User: Which surface of the target, a YdhG-like domain-containing protein from Intrasporangiaceae, does this nanobody cover?

Target: MAMPKFESVAEYDAHCSVEGRAALGVIRSLTAQLVKDPEERLSYGIPTLFVGGKRIVHMAAWAEHLALYPVPPSPPDDPGLASNLEPYVKGKGTLYFPYAAGLPTAVLERVLRAHLIRAGQWPA

Starting nanobody: QVQLVESGGGSVQAGGSLRLSCAASGVTLSKSNSGWFRQAPGKQREFVAAIYSRRGYTYYADSVKGRFTITRDNAKNTMYLQMDSLKPEDTAVYYCNALVRRRSGRYSTYWGQGTQVTVSS

In silico complex, binder last:
Amino acid sequence: MAMPKFESVAEYDAHCSVEGRAALGVIRSLTAQLVKDPEERLSYGIPTLFVGGKRIVHMAAWAEHLALYPVPPSPPDDPGLASNLEPYVKGKGTLYFPYAAGLPTAVLERVLRAHLIRAGQWPA
Amino acid sequence: QVQLVESGGGSVQAGGSLRLSCAASGVTLSKSNSGWFRQAPGKQREFVAAIYSRRGYTYYADSVKGRFTITRDNAKNTMYLQMDSLKPEDTAVYYCNALVRRRSGRYSTYWGQGTQVTVSS
């Protein structure tokens, strides 16, 4: 079945599974802990976080996994990030986190920080 | 004006239990994404547990799963963190927070003052 086009983040969330809503909540909480005043809106039909007007990450709650797009570059002070992300990389630009495995919150925080550094929004 | 006040911290021996409380005013916890973070000396603040939406779906960091339980009492606008089987590595200042999404799409984040938890071996 094709996914309906949603008009807002709230509408997107309402159509997520319980696990998907929780996974998105984790990303939102981690981002808000790292930086002040993150913004969220749909972009390309999925929730997307912005800080200082800059796109940080796209996220999607699929049936059995959370996806983050794209894979961030390793920042200079976290050069091991790319190696630690290898188990989560799927395809050419997706980080794949199955709900059943539990979300690796420490790794996710490193991903979000890497995107913030890339976007020139770290430190906040 | 928003205020989050933690209580229930203290010292306990390894294997013991503590219950933290976070009383909220100026924000409705059932309409927010709320949770607990902690910060040990010399470390960055880390996620502990969260309770999401009016239905109260919960999520836990791997390091505390099975030992900690987050709950919320909507009538008292208070959330709790029951911490069982405490370990010395749980020693930290524990902060509650609430994340409120504005119409603009911007999140407002509110933090408590923190409460110290010390677990001795």

Expert: It covers the target's helix from V18 to Q33, the loop and strand from D37 to E40, and nearby V9, L103 and T105. The nanobody meets this surface with CDR2, CDR3 and several framework residues. Numbering runs sequentially along each chain rather than following an antibody scheme, and every change is to the nanobody. All structures and outcomes here are computed predictions about the interface, not measurements.

User: What does Y52I do in CDR2?

Expert: The mutant is predicted to bind more tightly and becomes the running best. Tyrosine lies against the target's A22, G25 and V26, hydrogen bonding to the backbone of G25 and V26. Isoleucine gives up those bonds but covers the same residues, so a compact nonpolar side chain seems to suit this patch of helix. Elsewhere, the nanobody's F47 gains a backbone hydrogen bond with the target's E109, while its F37 leaves the target's S29.

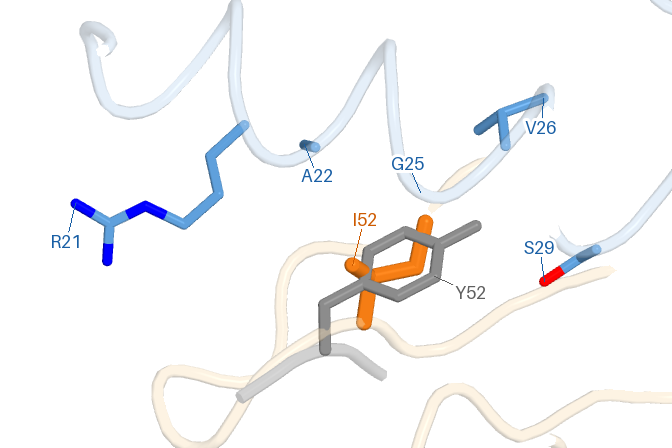
Y52I beside the target's A22, G25 and V26, with the old side chain gray, the new one orange and target residues blue. The close-ups each come from a single predicted structure, whose polar contacts are dashed; the text follows the consensus of the predictions, so the two can differ.

User: And I52L together with R106Q in CDR3?

Expert: This pair is predicted to bind far more weakly, so I52 and R106 stay. Leucine keeps the target's A22 and G25 but misses V26. Arginine at 106 rests against the target's acidic D37 and E39, whereas glutamine only grazes P38 and E39. Either the altered shape or the lost charge could be responsible.

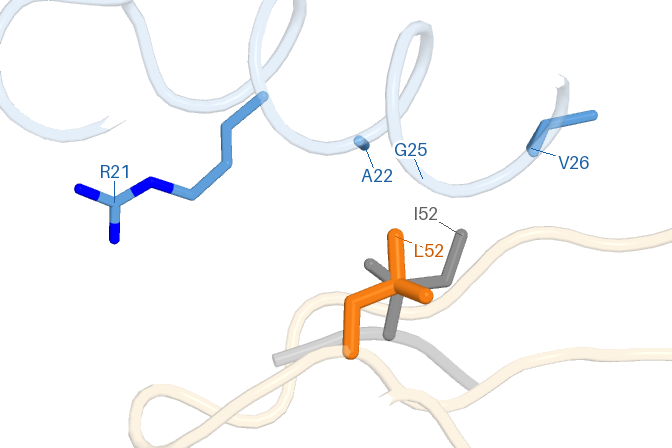
I52L with the target's A22, G25 and V26.

User: What about R55D in CDR2?

Expert: Tighter binding is predicted, and the change joins the running best. Arginine only brushes the target's V18. Aspartate settles against it and forms a salt bridge with the target's R21, so pairing opposite charges probably helps. The nanobody's Y57 and Y59 also pick up the target's E19 and A23, respectively.

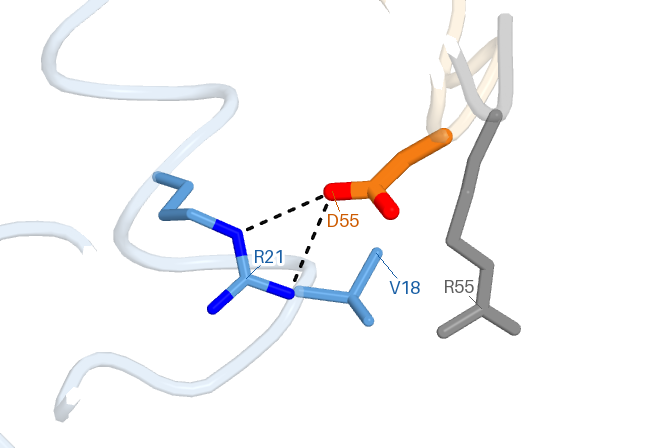
R55D with the target's V18 and R21.

User: How does Y57D fare in the same loop?

Expert: It is predicted to bind much more weakly and is dropped. Tyrosine spans the target's V18, E19 and A22, while aspartate reaches only A22, and the nanobody's Y59 loses A23. The likely costs are less nonpolar coverage and a negative charge near the target's E19.

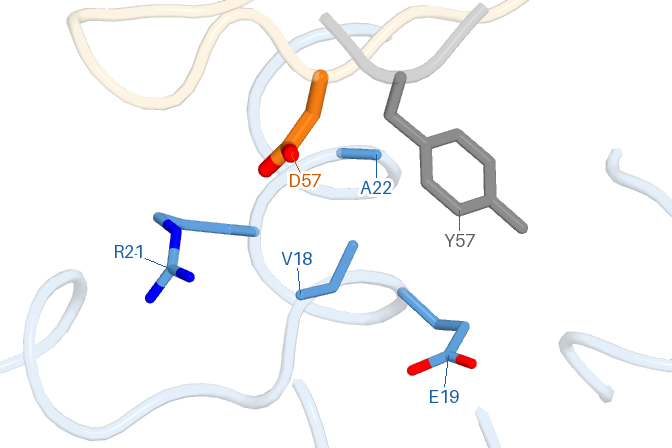
Y57D with the target's V18, E19 and A22.

User: What happens with R106Y?

Expert: The mutant is predicted to bind more weakly, so arginine remains. In the running best, R106 only skims the target's D37, P38 and E39. Tyrosine makes fuller contact with D37 and E39, so the contacts alone do not explain the decline.

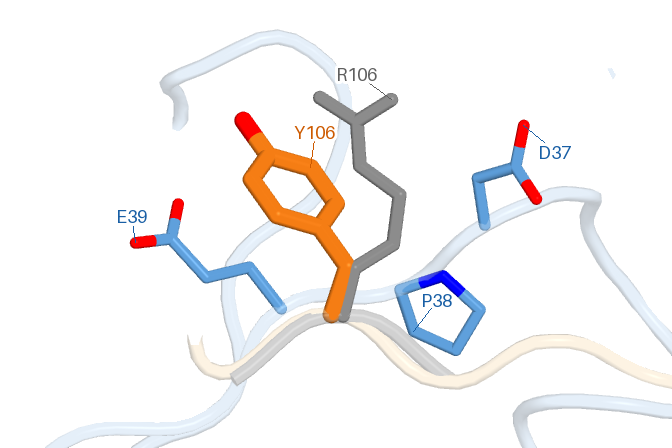
R106Y with the target's D37, P38 and E39.

User: Suppose Y59L in CDR2 comes with S108G in CDR3?

Expert: Together they are predicted to bind more weakly, and neither is kept. Y59 stretches across the target's A22, A23, V26 and L103, but leucine retains only V26. Serine at 108 has no lasting contact, and glycine just grazes the target's D37. Lost coverage at 59 is a plausible cause, though glycine could also loosen CDR3.

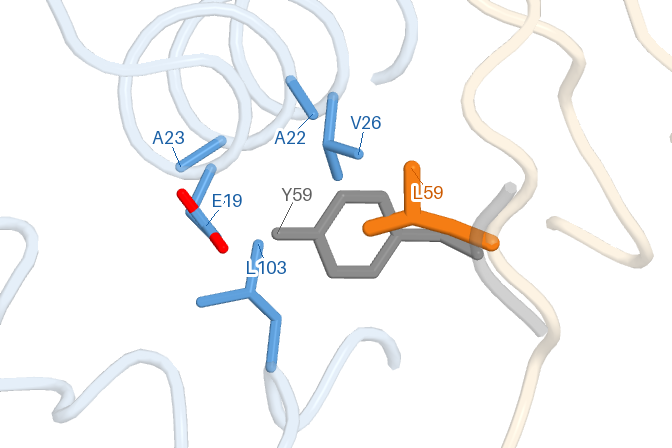
Y59L with the target's A22, A23, V26 and L103.

User: And Y59R alone?

Expert: Far weaker binding is predicted, and Y59 stays. This mutant cannot be placed on the target reliably, so its contacts are uncertain. The tyrosine it replaces covers the target's A22, A23, V26 and L103, a nonpolar patch that presumably offers a charged side chain little.

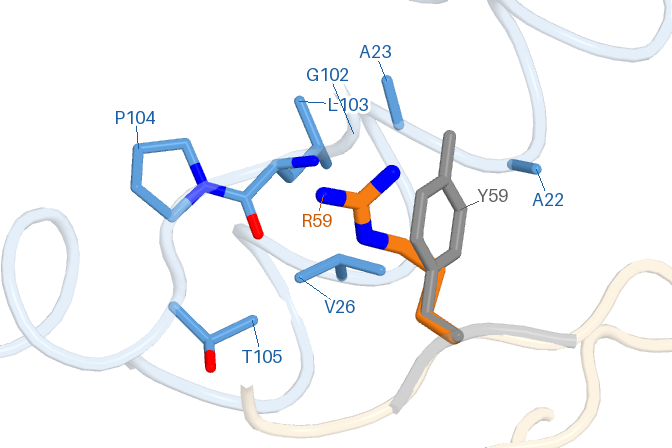
Y59R, laid onto the earlier design's pose, with the target's A22, A23, V26 and L103.

User: What does D55K do?

Expert: It is predicted to bind more weakly than the running best, which keeps D55. Lysine loses both the contact with the target's V18 and the salt bridge to R21, and finds no stable partner. The nanobody's Y59 also slips off the target's A23. A positive charge seems poorly matched to R21.

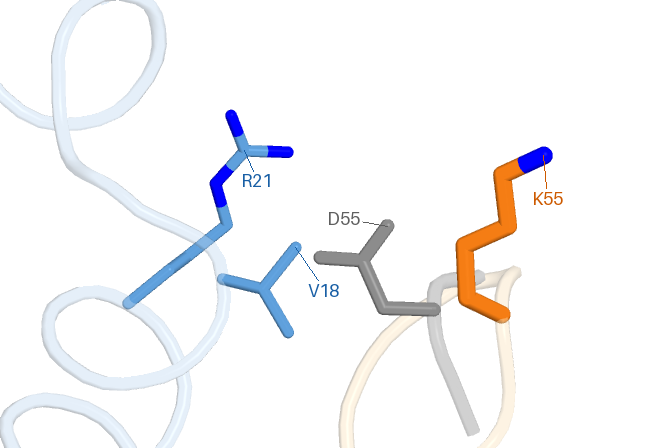
D55K with the target's V18 and R21.

User: How about L99N in CDR3?

Expert: This mutant is predicted to bind far more weakly and is set aside. Leucine sits against the target's R28, S29 and A32. With asparagine, no dependable binding arrangement emerges, so new contacts cannot be described. A polar amide may be costly where a hydrocarbon side chain meets the helix.

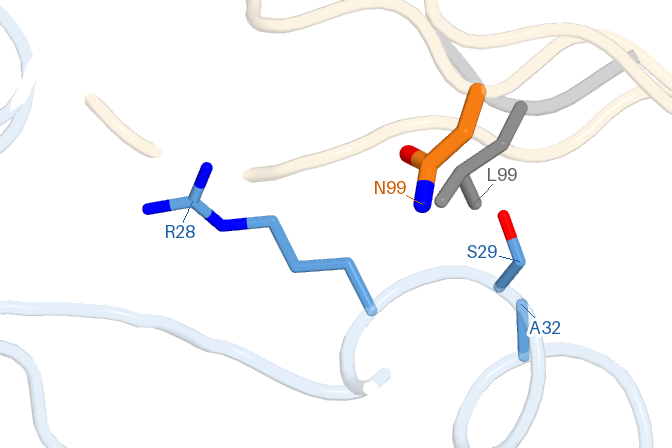
L99N with the target's R28, S29 and A32.

User: What comes of Y107H, also in CDR3?

Expert: Predicted binding is about the same, and Y107 is retained. Like tyrosine, histidine lies against the target's R28, P38 and E40, hydrogen bonds to E40, and pairs backbone to backbone with P38. Only its hydrogen bond to R28 is missing, so another ring appears able to do most of the job. Nearby, the nanobody's R45 gains a hydrogen bond to the target's Q33, and its T109 replaces L99 against the target's A32.

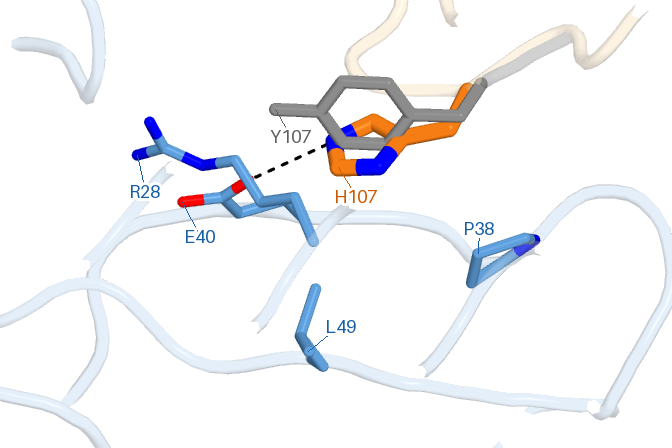
Y107H with the target's R28, P38 and E40.

User: What is the effect of D55Q?

Expert: The mutant is predicted to bind more weakly, leaving D55 in place. Glutamine holds neither V18 nor R21 on the target, although the nanobody's I52 gains contact with V26. Since neutral glutamine falls short as well as lysine, aspartate probably contributes an attraction of its own, beyond removing a positive charge.

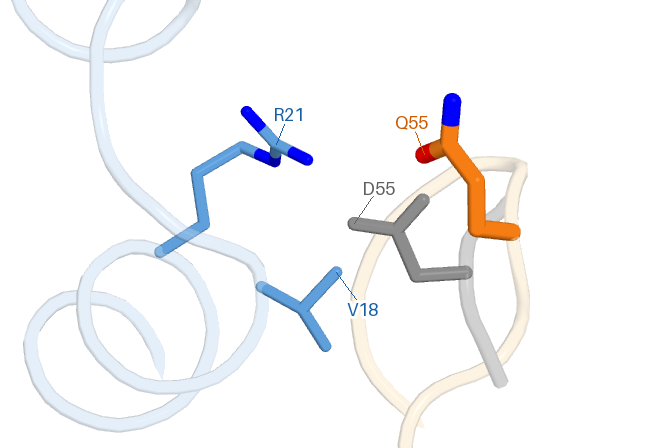
D55Q with the target's V18 and R21.

User: And S104N in CDR3?

Expert: It is predicted to bind about as tightly as before and is not adopted. Serine and asparagine both make only glancing contact with the target's E39, which suggests this position lies at the fringe of the interface.

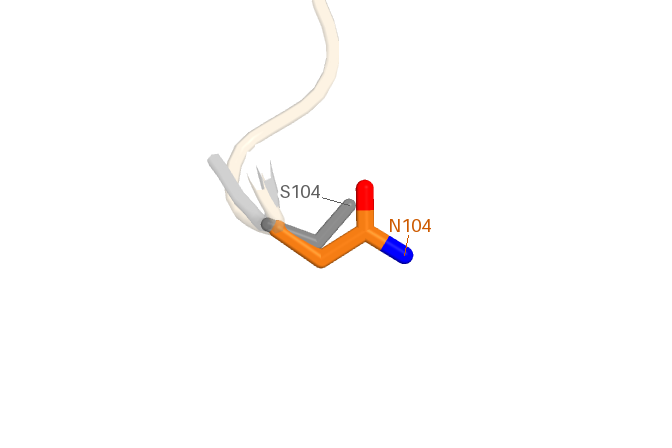
S104N, with no target residue close enough to be drawn.

User: What about S108R?

Expert: Predicted binding hardly moves, so S108 stays. Serine has no consistent partner, and arginine merely brushes the target's D37. The charges are opposite, but no salt bridge forms, which may be why nothing is gained.

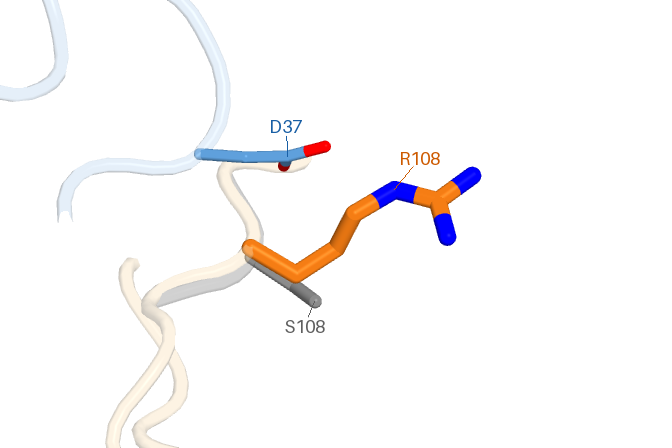
S108R with the target's D37.

User: How does R106F compare?

Expert: It is predicted to bind about as well as the running best, which keeps R106. Phenylalanine rests against the target's D37 and E39, where arginine makes only light contact. A positive charge therefore seems dispensable here. Tyrosine meets the same residues yet fares worse, a difference the contacts leave unexplained.

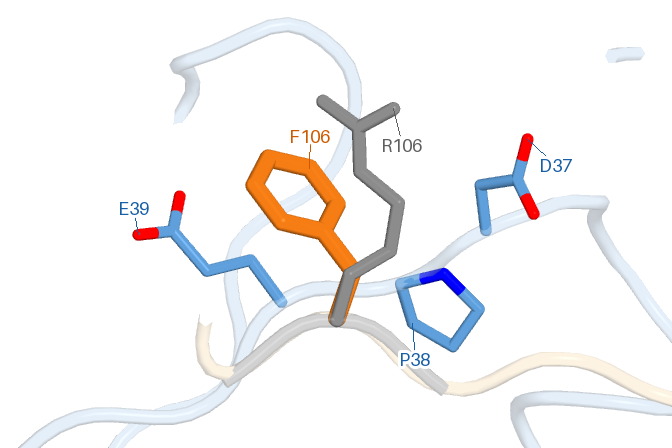
R106F with the target's D37, P38 and E39.

User: What if L99V and R101L are made together in CDR3?

Expert: The pair is predicted to bind more tightly, and both enter the running best. Valine at 99 keeps the target's A32 but releases R28 and S29. Arginine at 101 forms a salt bridge with the target's D13, yet sits near the like-charged R28. Leucine trades both for contact with the target's V9, R28 and E40.

Elsewhere, the nanobody's N33, I52 and Y107 gain the target's G25, V26 and T31, respectively, while Y59 loses A23 and Y107 loses its hydrogen bond to R28. Less repulsion and better nonpolar contact could explain the gain, but neither change is tested alone.

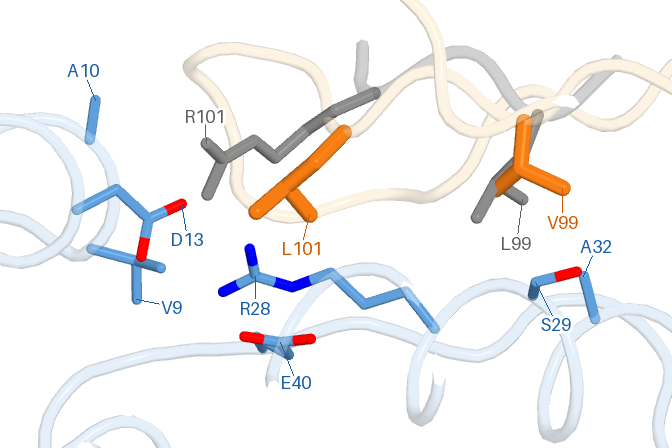
R101L and L99V with the target's V9, D13, R28, A32 and E40.

User: What does Y57I do?

Expert: Binding is predicted to stay about level, and Y57 remains. Isoleucine covers the target's V18 and A22, just as tyrosine now does, though the nanobody's R54 comes near the like-charged R21 of the target. Considered alongside aspartate, this suggests that nonpolar bulk matters more at 57 than a ring.

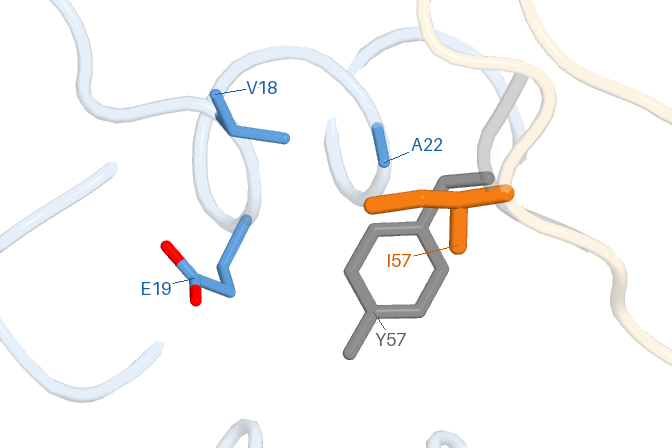
Y57I with the target's V18, E19 and A22.

User: And G105Y with Y107N?

Expert: This mutant is predicted to bind much more weakly, so both changes are discarded. Tyrosine at 105 preserves glycine's backbone hydrogen bond with the target's E40 and adds contact with R41. Asparagine at 107 keeps only a hydrogen bond to E40, giving up the ring's spread over the target's R28, T31 and P38 to E40, along with the backbone bond to P38. The nanobody's V99 and L101 also lose the target's A32 and E40, respectively. The missing ring is a likely cause, but G105Y may contribute.

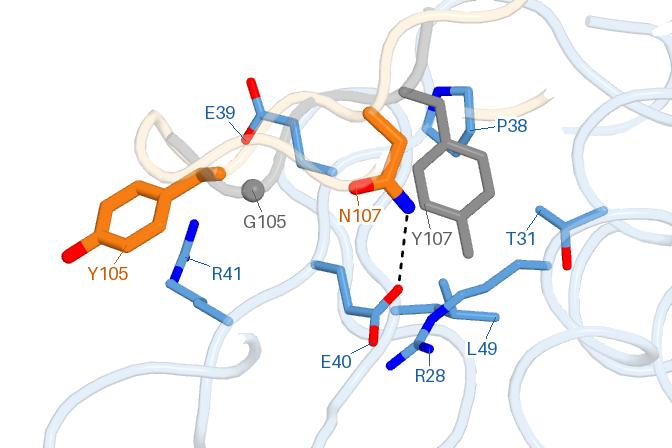
Y107N and G105Y with the target's R28, T31, P38, E40 and R41.

User: What happens with Y107R?

Expert: Far weaker binding is predicted, and tyrosine stays. Arginine keeps the backbone bond to the target's P38 and forms a salt bridge with E40, but it loses T31 and E39 and brings positive charge against R28. The nanobody's V99 comes off the target's A32, and L101 off R28 and E40. The salt bridge apparently cannot offset the repulsion and looser fit.

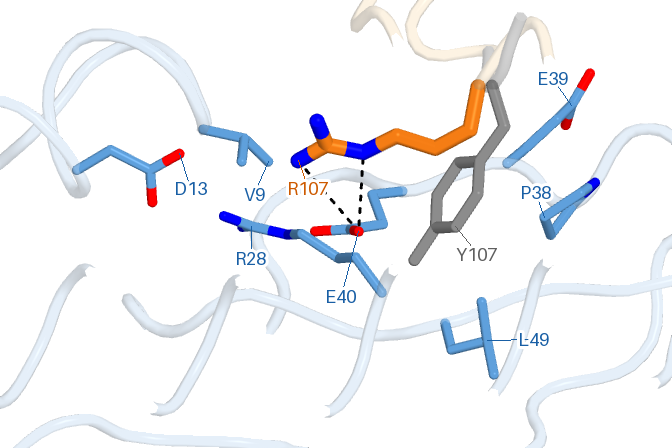
Y107R with the target's R28, P38, E39 and E40.

User: Which design is best overall, and what does this target want from a binder?

Expert: The best carries Y52I, R55D, L99V and R101L. It is predicted to bind far more tightly than the starting nanobody, with a confidently modelled interface.

Final nanobody: QVQLVESGGGSVQAGGSLRLSCAASGVTLSKSNSGWFRQAPGKQREFVAAIISRDGYTYYADSVKGRFTITRDNAKNTMYLQMDSLKPEDTAVYYCNAVVLRRSGRYSTYWGQGTQVTVSS

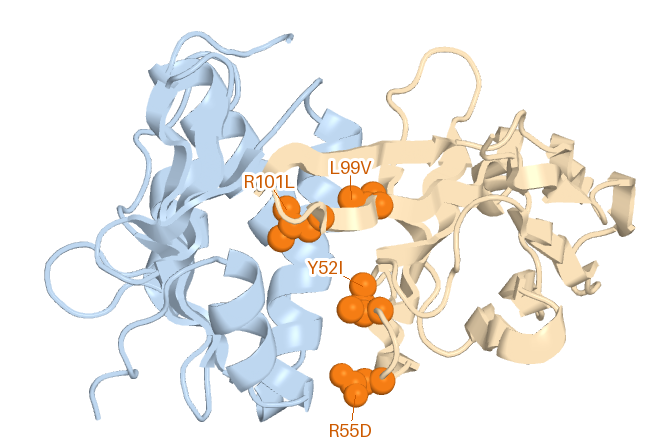
The whole final complex, with the target pale blue, the nanobody pale orange and side chains that differ from the start as orange spheres.

In CDR2, the predictions favor nonpolar coverage of the target's helix: isoleucine at 52 over A22, G25 and V26, tyrosine or isoleucine at 57 over V18 and A22, and tyrosine at 59 reaching V26 and L103. They also favor aspartate at 55, paired with the target's R21.

In CDR3, they favor valine at 99 combined with leucine at 101, and a ring at 107, tyrosine or histidine, against the target's R28, P38 and E40. Backbone hydrogen bonds from 105 and 107 tie this loop to the target's E40 and P38. Positions 104 and 108 tolerate the single changes tried, and 106 accepts phenylalanine but not tyrosine. Framework F37, R45, F47 and W111 meet the target's L30, Q33 and T105, though their importance is untested.

The predictions argue against positive charge beside the target's R21 or R28, a neutral amide in place of the aspartate at 55, and charged or small polar side chains at the largely nonpolar contacts made by 57, 59 and 99.